The starting design is an antibody Fv modeled against a TonB C-terminal domain-containing protein from unclassified Candidatus Hydrogenedentes. Every structure here is computed, so read each effect on binding as a prediction rather than a measurement.

Target sequence: MARTPVRAERSEAKIVERLPTELDVWGSLVQRKVERLWVVPGGIALDAEETTAEVSFVVDRDGNLVGDPIIIKHASDLRLGESGLRAILLAAPFPPLPESFARSQQRVVYGFSLHR

Starting design: VH: QVQLVQSGGEVKKPGASVKVSCKASGYAFLNFGISWVRQAPGQGLEWMGWINPYSGSTNYEQKFQGRVTMTTDTSTGTAYMELRSLTSDDTAVYYCARWLILGSSSSTSSILTVWGQGTTVTVSS VL: DIQLTQSPDSLAVSLGERATINCKSSQSLFNSDNKLNILAWYQQKPGQPPKLLIYWASKRRSGVPDRFSGSGSGTDFTLTISSLQAEDVAVYYCQQSLSSPPTFGGGTKVDIK

The two are predicted to dock like this:
């Protein structure tokens, strides 16, 4: 059965844990890449108790994922976090960390939300 | 460091049961499904089933229905696979393997990112 | 059940040359919900567990050398090793997880010529 699109539905994919300020530009590049690759799951109830999922991942200096991304906060519908994980995996490798950044790795927490 | 460490090899007689353990470390156990895969000597890989440690749900390959049980102990982060009514055809190396994520989607249910070292089970009369 | 047929059963390739392994599925592996082909490639060296190389047909797992690449869609898939190294001697398996039960190909043994 075909579903009518939800007119007020908004989807949002963004970094939700504050990054060091020297990574502001880098974070914007990461967000642009992930947003383009996120396939929002259809049929998720917007009146569910929780409509945000969060994925944690680590990026090395060259932009590669270190280990596997982890869903650290589940939405009521598990497909939301799963879709976010797929987007992160497809987006890797990310842009390299700036050469001026002191650390060799950076943790990112990325939120995937549906709103009315 | 993400790691799956399995119990030691076992020698069994036909008709007996074996229970293999798979201790997970270095990650949040409830966030990832566990599949069990076996490999007979000189043969390819054979999927046996999976368990979702968050829900306790299982899915077994048809040939093992009725004689396999997969469980978890979330307090220790350990998965178990018990195979009953053993025959010589069950001689194999048994692997546990962790999924990409906890999920119900077929796209993620059997992508096996971390494997245990394997447990050799020998069934001989 | 979805059957996967690998070819060849074995091949020998000179160091530095290209190795090509094929996997054919009895049914399309395309998932219309997420637009991905649900096929993975594993490497298994003697005495070791399998190691994931490629998933979703073409996505290389982090840490896997870029000489490994996957391609194909629908029913026909290929694993390519662009410049064979000594450490690449192994058996390679394709695996589908589009539908239950997940199934493996029969394996392809790669040796140095």
């Amino acid at each position: 059965m075909a579903r009518t699109p939800v007119r007020a539905e908004r989807s949002e994919a963004k970094i939700v844990e504050r990054l060091p300020t020297e990574l502001d530009v880098w974070g914007s590049l990461v967000q642009r890449k992930v947003e383009r690759l996120w396939v929002v799951p259809g049929g998720i109830a917007l009146d569910a108790e929780e409509t945000t999922a969060e994925v944690s991942f680590v990026v090395d200096r060259d932009g590669n994922l270190v280990g596997d991304p982890i869903i650290i906060k589940h939405a009521s519908d598990l497909r939301l976090g799963e879709s976010g994980l797929r987007a992160i995996l497809l987006a890797a490798p990310f842009p390299p960390l700036p050469e001026s950044f002191a650390r060799s790795q950076q943790r990112v927490v990325y939120g995937f939300s549906l709103h009315r | 460091q993400v790691q799956l460490v399995q119990s030691g090899g076992e020698v069994k007689k036909p008709g007996a049961s074996v229970k293999v353990s798979c201790k997970a470390s270095g990650y949040a156990f409830l966030n990832f499904g566990i599949s069990w895969v076996r490999q007979a000597p000189g043969q390819g890989l054979e999927w046996m089933g999976w368990i979702n440690p968050y829900s306790g749900s299982t899915n077994y390959e048809q040939k093992f229905q009725g004689r396999v049980t997969m469980t978890t102990d979330t307090s220790t982060g350990t998965a178990y696979m018990e195979l009953r009514s053993l025959t010589s055809d069950d001689t194999a190396v048994y692997y546990c393997a962790r999924w990409l994520i906890l999920g119900s989607s077929s796209s993620t249910s059997s992508i096996l990112t971390v494997w245990g070292q394997g447990t050799t089970v020998t069934v001989s009369s | 059940d979805i059957q996967l047929t690998q070819s060849p059963d074995s091949l020998a390739v000179s160091l530095g040359e290209r190795a090509t392994i094929n996997c054919k599925s009895s049914q399309s592996l395309f998932n219309s919900d997420n637009k991905l082909n649900i096929l993975a490639w594993y490497q298994q060296k003697p005495g070791q567990p399998p190691k994931l190389l490629i998933y979703w047909a073409s996505k290389r797992r982090s840490g896997v050398p870029d000489r490994f690449s996957g391609s194909g869609s629908g029913t026909d898939f290929t694993l390519t090793i662009s410049s064979l190294q000594a450490e690449d001697v192994a058996v390679y398996y394709c695996q589908q997880s589009l539908s239950s039960p997940p199934t493996f190909g029969g394996g392809t043994k790669v040796d140095i010529k």

Residues are numbered sequentially along each chain, without an antibody numbering scheme. Binder residues are marked heavy or light, and all others belong to the target.

The Fv sits against a target helix carrying L85, R86, L89 and L90, and extends to a strand carrying I70. In CDR-H1, heavy N31 and heavy F32 rest on I70. In CDR-H3, heavy R98 forms a salt bridge with D68, heavy L100 meets L89, and heavy I101 meets L85. CDR-L1 places light N34 against R86 and light L36 against L90. In CDR-L2, light W56 spans R86, L89 and L90, while light K59 lies along L90 and hydrogen bonds to the backbone of L89, L90 and A92. Light R61 also pairs with D68, and light S62 hydrogen bonds to the backbone of L65.

Each mutant is built on and compared with the baseline, meaning the best design so far.

## Mutant 1: heavy N31->V

Heavy N31 lies against the target's I70, and valine replaces its polar amide with a branched hydrocarbon. For binding to the target, the mutation is predicted to be very harmful.

No reliable bound arrangement emerges, so there are no new contacts to interpret. Branching next to the backbone may fit this loop poorly, or the site may need a polar tip despite its hydrophobic neighbor. The starting design remains the baseline.

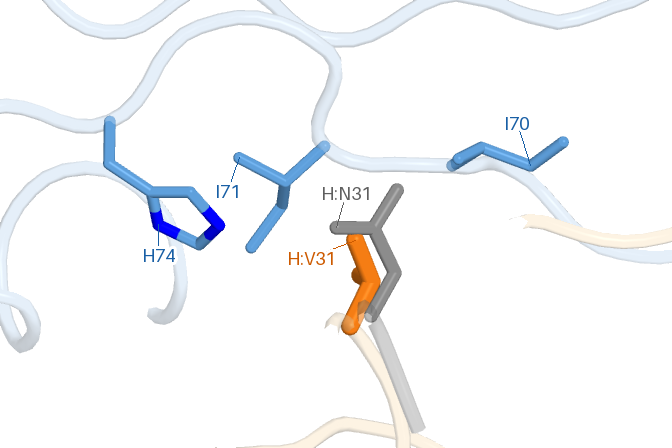
Heavy N31->V laid onto the earlier design's pose, with the old side chain in gray, the new one in orange, and target I70, I71 and H74 in blue. In every panel, a dashed line is a polar contact in that particular model; only those that persist from model to model count as bonds in the text.

## Mutant 2: heavy N31->D/I101->L

This mutant puts a negative charge beside the target's I70 and reshapes heavy I101, the partner of L85. Applied to this binder, the pair is predicted to be strongly detrimental to binding.

The Fv cannot be placed with confidence. Aspartate may be costly to desolvate beside I70, or leucine may fit L85 poorly, but the two effects cannot be separated. Neither mutation is kept.

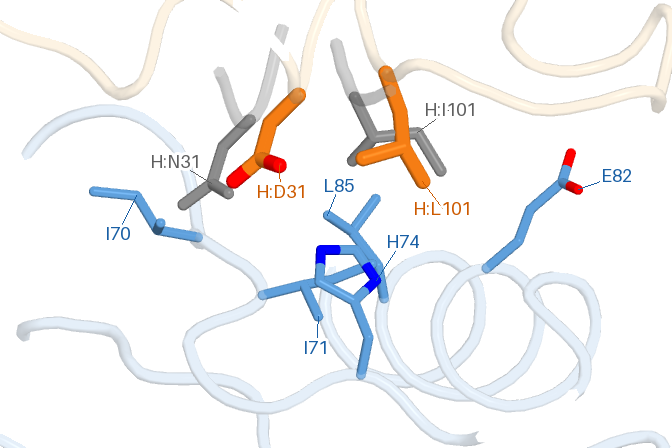
Heavy N31->D/I101->L with target I70, I71, H74, E82 and L85.

## Mutant 3: light Y55->W

Light Y55 is a framework residue that only grazes the target's L89. With tryptophan in its place, the predicted call is reduced binding.

The larger ring does make fuller contact with L89, so the contacts do not explain the loss. Its bulk may disturb the neighboring loops. Tyrosine stays.

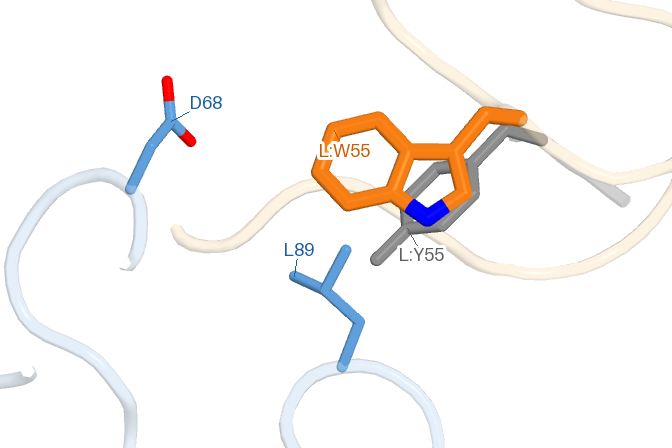
Light Y55->W with target D68 and L89.

## Mutant 4: heavy N31->K

Here heavy N31, resting on the target's I70, becomes a long, positively charged lysine. For binding to the target, the mutation is expected to be beneficial.

Heavy K31 keeps the I70 contact and adds a hydrogen bond to the backbone of I71. Elsewhere, light K35 comes to rest on V39. Lysine plausibly suits this strand because its flexible hydrocarbon stem can lie on a side chain while its amine reaches the backbone. This mutant becomes the baseline.

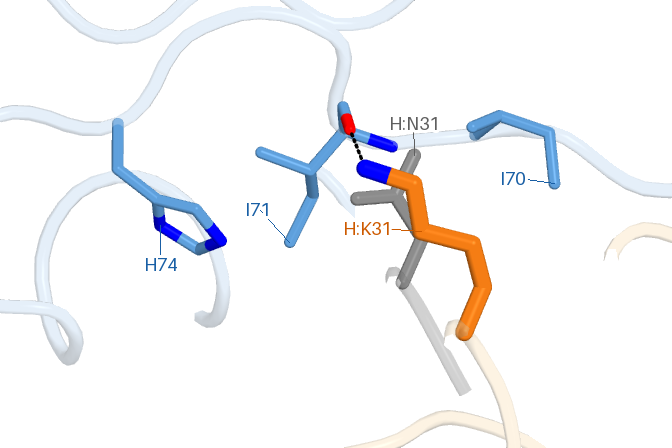
Heavy N31->K with target I70, I71 and H74.

## Mutant 5: heavy L100->V

Heavy L100 sits against L89 on the target helix, and valine keeps it hydrophobic while removing a carbon. In this binder, the mutation is predicted to be highly detrimental to binding.

The modeled complex has no trustworthy pose. A likely explanation is reach: the shorter side chain may leave a gap against L89. Leucine is retained.

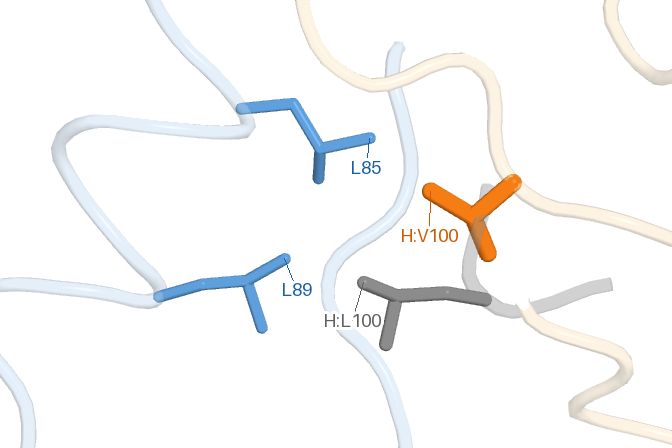
Heavy L100->V with target L85 and L89.

## Mutant 6: light W56->L

Light W56 covers the target's R86, L89 and L90. When it becomes leucine, the prediction is a large drop in binding.

No dependable placement is found. A broad indole ring can cover leucines and the flank of an arginine at once, and leucine probably offers too little surface to do the same. The baseline keeps tryptophan.

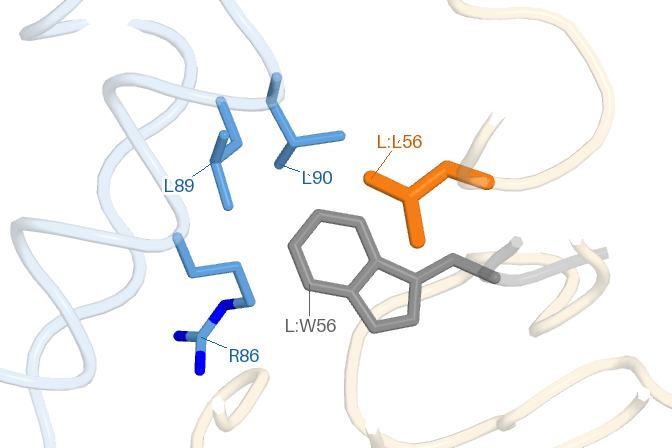
Light W56->L with target R86, L89 and L90.

## Mutant 7: light N34->T/I38->E

Both mutations fall in CDR-L1, where light N34 leans on the target's R86 and light I38 has no consistent target contact. For binding to the target, the combination is computed to be beneficial.

Light T34 still meets R86, and light E38 makes no lasting contact either. The gains appear elsewhere: heavy S104 hydrogen bonds to E82, and the salt bridge from light R61 to D68, which had lapsed in the baseline, returns. The loops may settle differently, although neither mutation can be credited alone. Both enter the baseline.

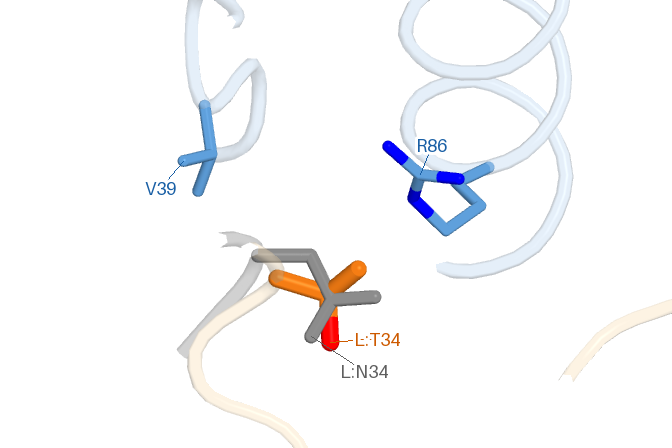
Light N34->T with target V39 and R86.

## Mutant 8: light D33->L

Light D33 just brushes the target's V39, and leucine trades its charge for hydrophobic surface. Applied to this baseline, the mutation is predicted to be detrimental to binding.

Light L33 engages V39 no more than aspartate does, and the hydrogen bond from heavy S104 to E82 disappears. Aspartate may be better suited to this peripheral position, or may help hold the loops in place. The mutation is dropped.

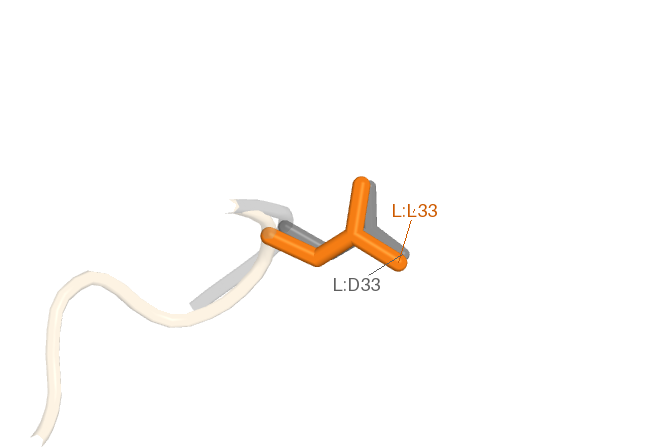
Light D33->L, with no target residue near enough to be drawn.

## Mutant 9: heavy L100->I

Heavy L100, in contact with the target's L89, now becomes its isomer isoleucine. The predicted call is essentially no change in binding.

Heavy I100 maintains the L89 contact. Isoleucine and valine both branch next to the backbone, so valine's poor showing probably reflects its smaller size rather than its branching. The baseline keeps leucine.

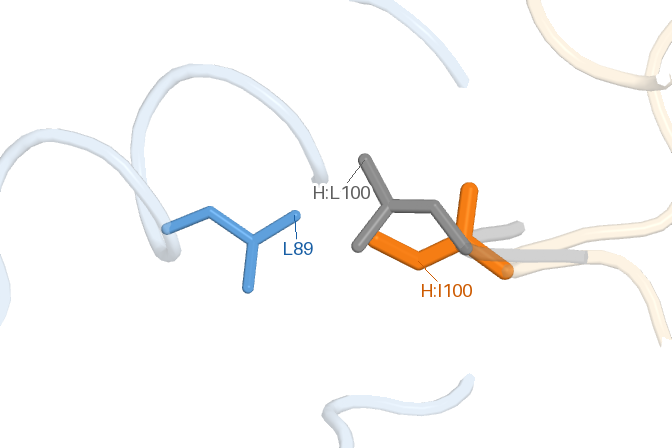
Heavy L100->I with target L89.

## Mutant 10: heavy K31->N

Heavy K31 lies on the target's I70 and bonds to the backbone of I71, and this mutation restores the original asparagine. For binding to the target, the reversal is predicted to be of little consequence.

Heavy N31 only skims I70, I71 and H74, so the contacts do not account for the tie. Lysine's earlier advantage may depend on context, mattering less once the light chain mutations are present. Heavy K31 stays in the baseline.

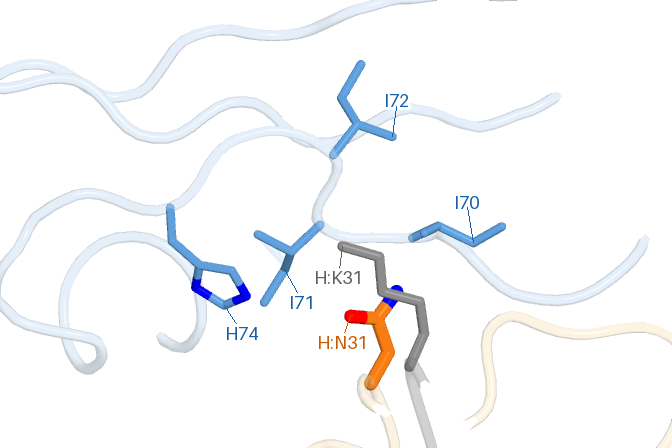
Heavy K31->N with target I70, I71, I72 and H74.

## Mutant 11: heavy L112->M

Heavy L112 belongs to CDR-H3 but has no persistent contact with the target. Placed here, methionine is predicted to be about neutral for binding.

Heavy M112 does not engage the target either. Exchanging similarly sized hydrophobic residues presumably leaves the loop much as it is. The baseline is unchanged.

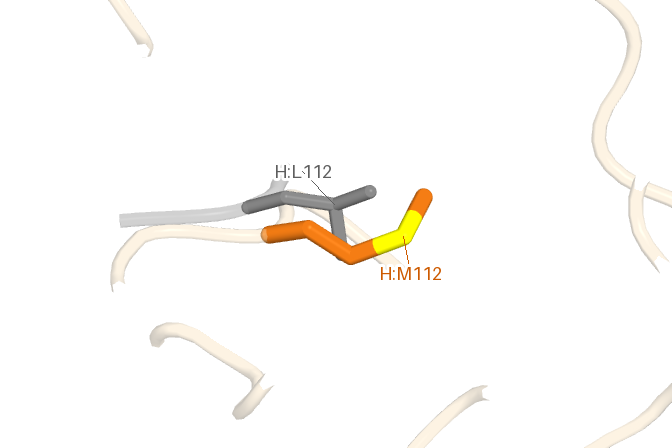
Heavy L112->M, with no target residue close enough to show.

## Mutant 12: light L36->E

Light L36 makes a hydrophobic contact with the target's L90. With glutamate at this position, the prediction is sharply reduced binding.

The binder's position on the target becomes uncertain. Holding a carboxylate against L90 would strip away its water without supplying a polar partner, which is the likely cost. Leucine stays.

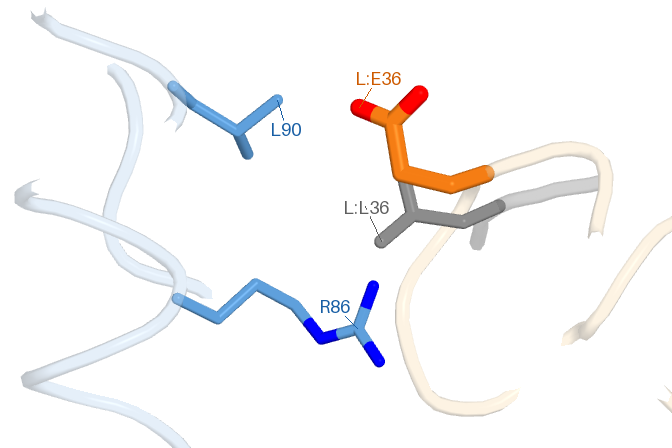
Light L36->E with target R86 and L90.

## Mutant 13: heavy G103->Y/light T34->L

Heavy G103 in CDR-H3 scarcely reaches the target's E82, light T34 rests on R86, and both receive larger side chains. For binding to the target, the pair is expected to be harmful.

Heavy Y103 lies against E82 and forms a backbone hydrogen bond with it, while light L34 keeps the R86 contact. However, heavy K31 loses its packing with I70, as does light L36 with L90. Added bulk may shift the Fv off those contacts, though either mutation could be responsible. Neither is carried forward.

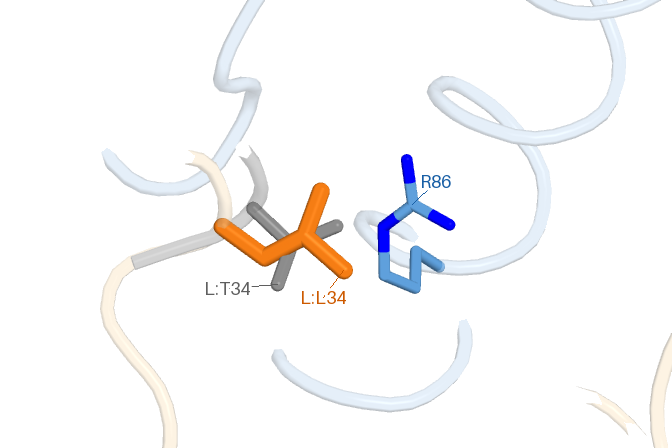
Light T34->L with target R86.

## Mutant 14: heavy G103->D

Heavy G103, in glancing contact with the target's E82, becomes a negatively charged aspartate. The predicted call is enhanced binding.

Heavy D103 forms a salt bridge with R86, which appears to outweigh sitting near the like charge of E82. The gain comes even though light K59 loses its hydrogen bond to the backbone of L89 and light R61 loses its salt bridge with D68. This mutant becomes the baseline.

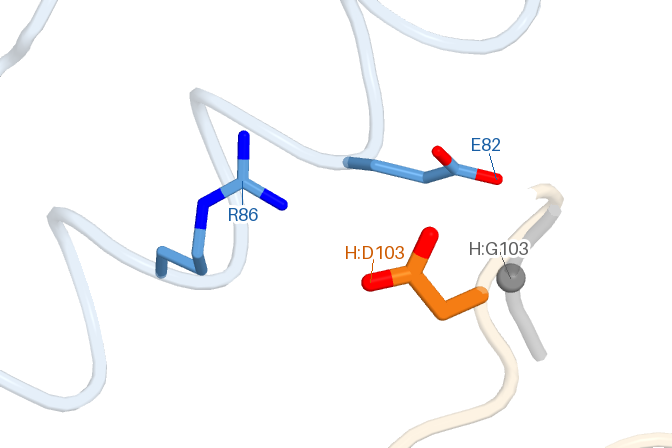
Heavy G103->D with target E82 and R86.

## The resulting design and what the target favors

The best design carries heavy N31->K/G103->D and light N34->T/I38->E. It is predicted to bind far better than the starting design, and its interface is modeled with confidence.

Final design: VH: QVQLVQSGGEVKKPGASVKVSCKASGYAFLKFGISWVRQAPGQGLEWMGWINPYSGSTNYEQKFQGRVTMTTDTSTGTAYMELRSLTSDDTAVYYCARWLILDSSSSTSSILTVWGQGTTVTVSS VL: DIQLTQSPDSLAVSLGERATINCKSSQSLFNSDTKLNELAWYQQKPGQPPKLLIYWASKRRSGVPDRFSGSGSGTDFTLTISSLQAEDVAVYYCQQSLSSPPTFGGGTKVDIK

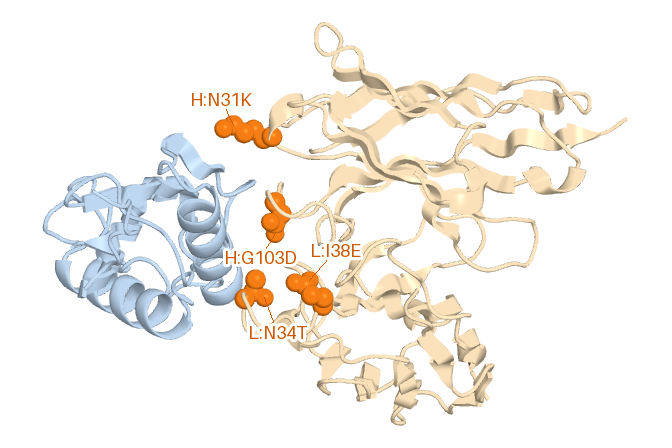
The whole final complex, with the target in pale blue, the binder in pale orange, and side chains that differ from the start as orange spheres.

The predictions favor close hydrophobic cover of the target helix. Heavy I101 meets L85, a leucine or isoleucine at heavy 100 meets L89, light L36 meets L90, and the broad ring of light W56 spans R86, L89 and L90.

Around that patch, they favor polar groups with partners in reach. Aspartate at heavy 103 pairs with R86, and lysine at heavy 31 reaches across I70 to the backbone of I71, although asparagine does about as well in a later baseline. The modeled interface also has heavy R98 pairing with D68, heavy F32 against D68 and I70, heavy S104 touching L78 and bonding to E82, light K35 on V39, and light K59 bonding to the backbone of L90 and A92. No mutant tests those residues. Light T34, on R86, and light E38 are supported only as a pair.

The predictions argue against shrinking heavy L100 or light W56, putting an acid at light 36, or placing valine at heavy 31. They also disfavor leucine at light 33, tryptophan at light 55, and the combinations heavy N31->D/I101->L and heavy G103->Y/light T34->L. On this target, they favor keeping the hydrophobic fit intact and adding polar contacts at its rim over adding hydrophobic bulk.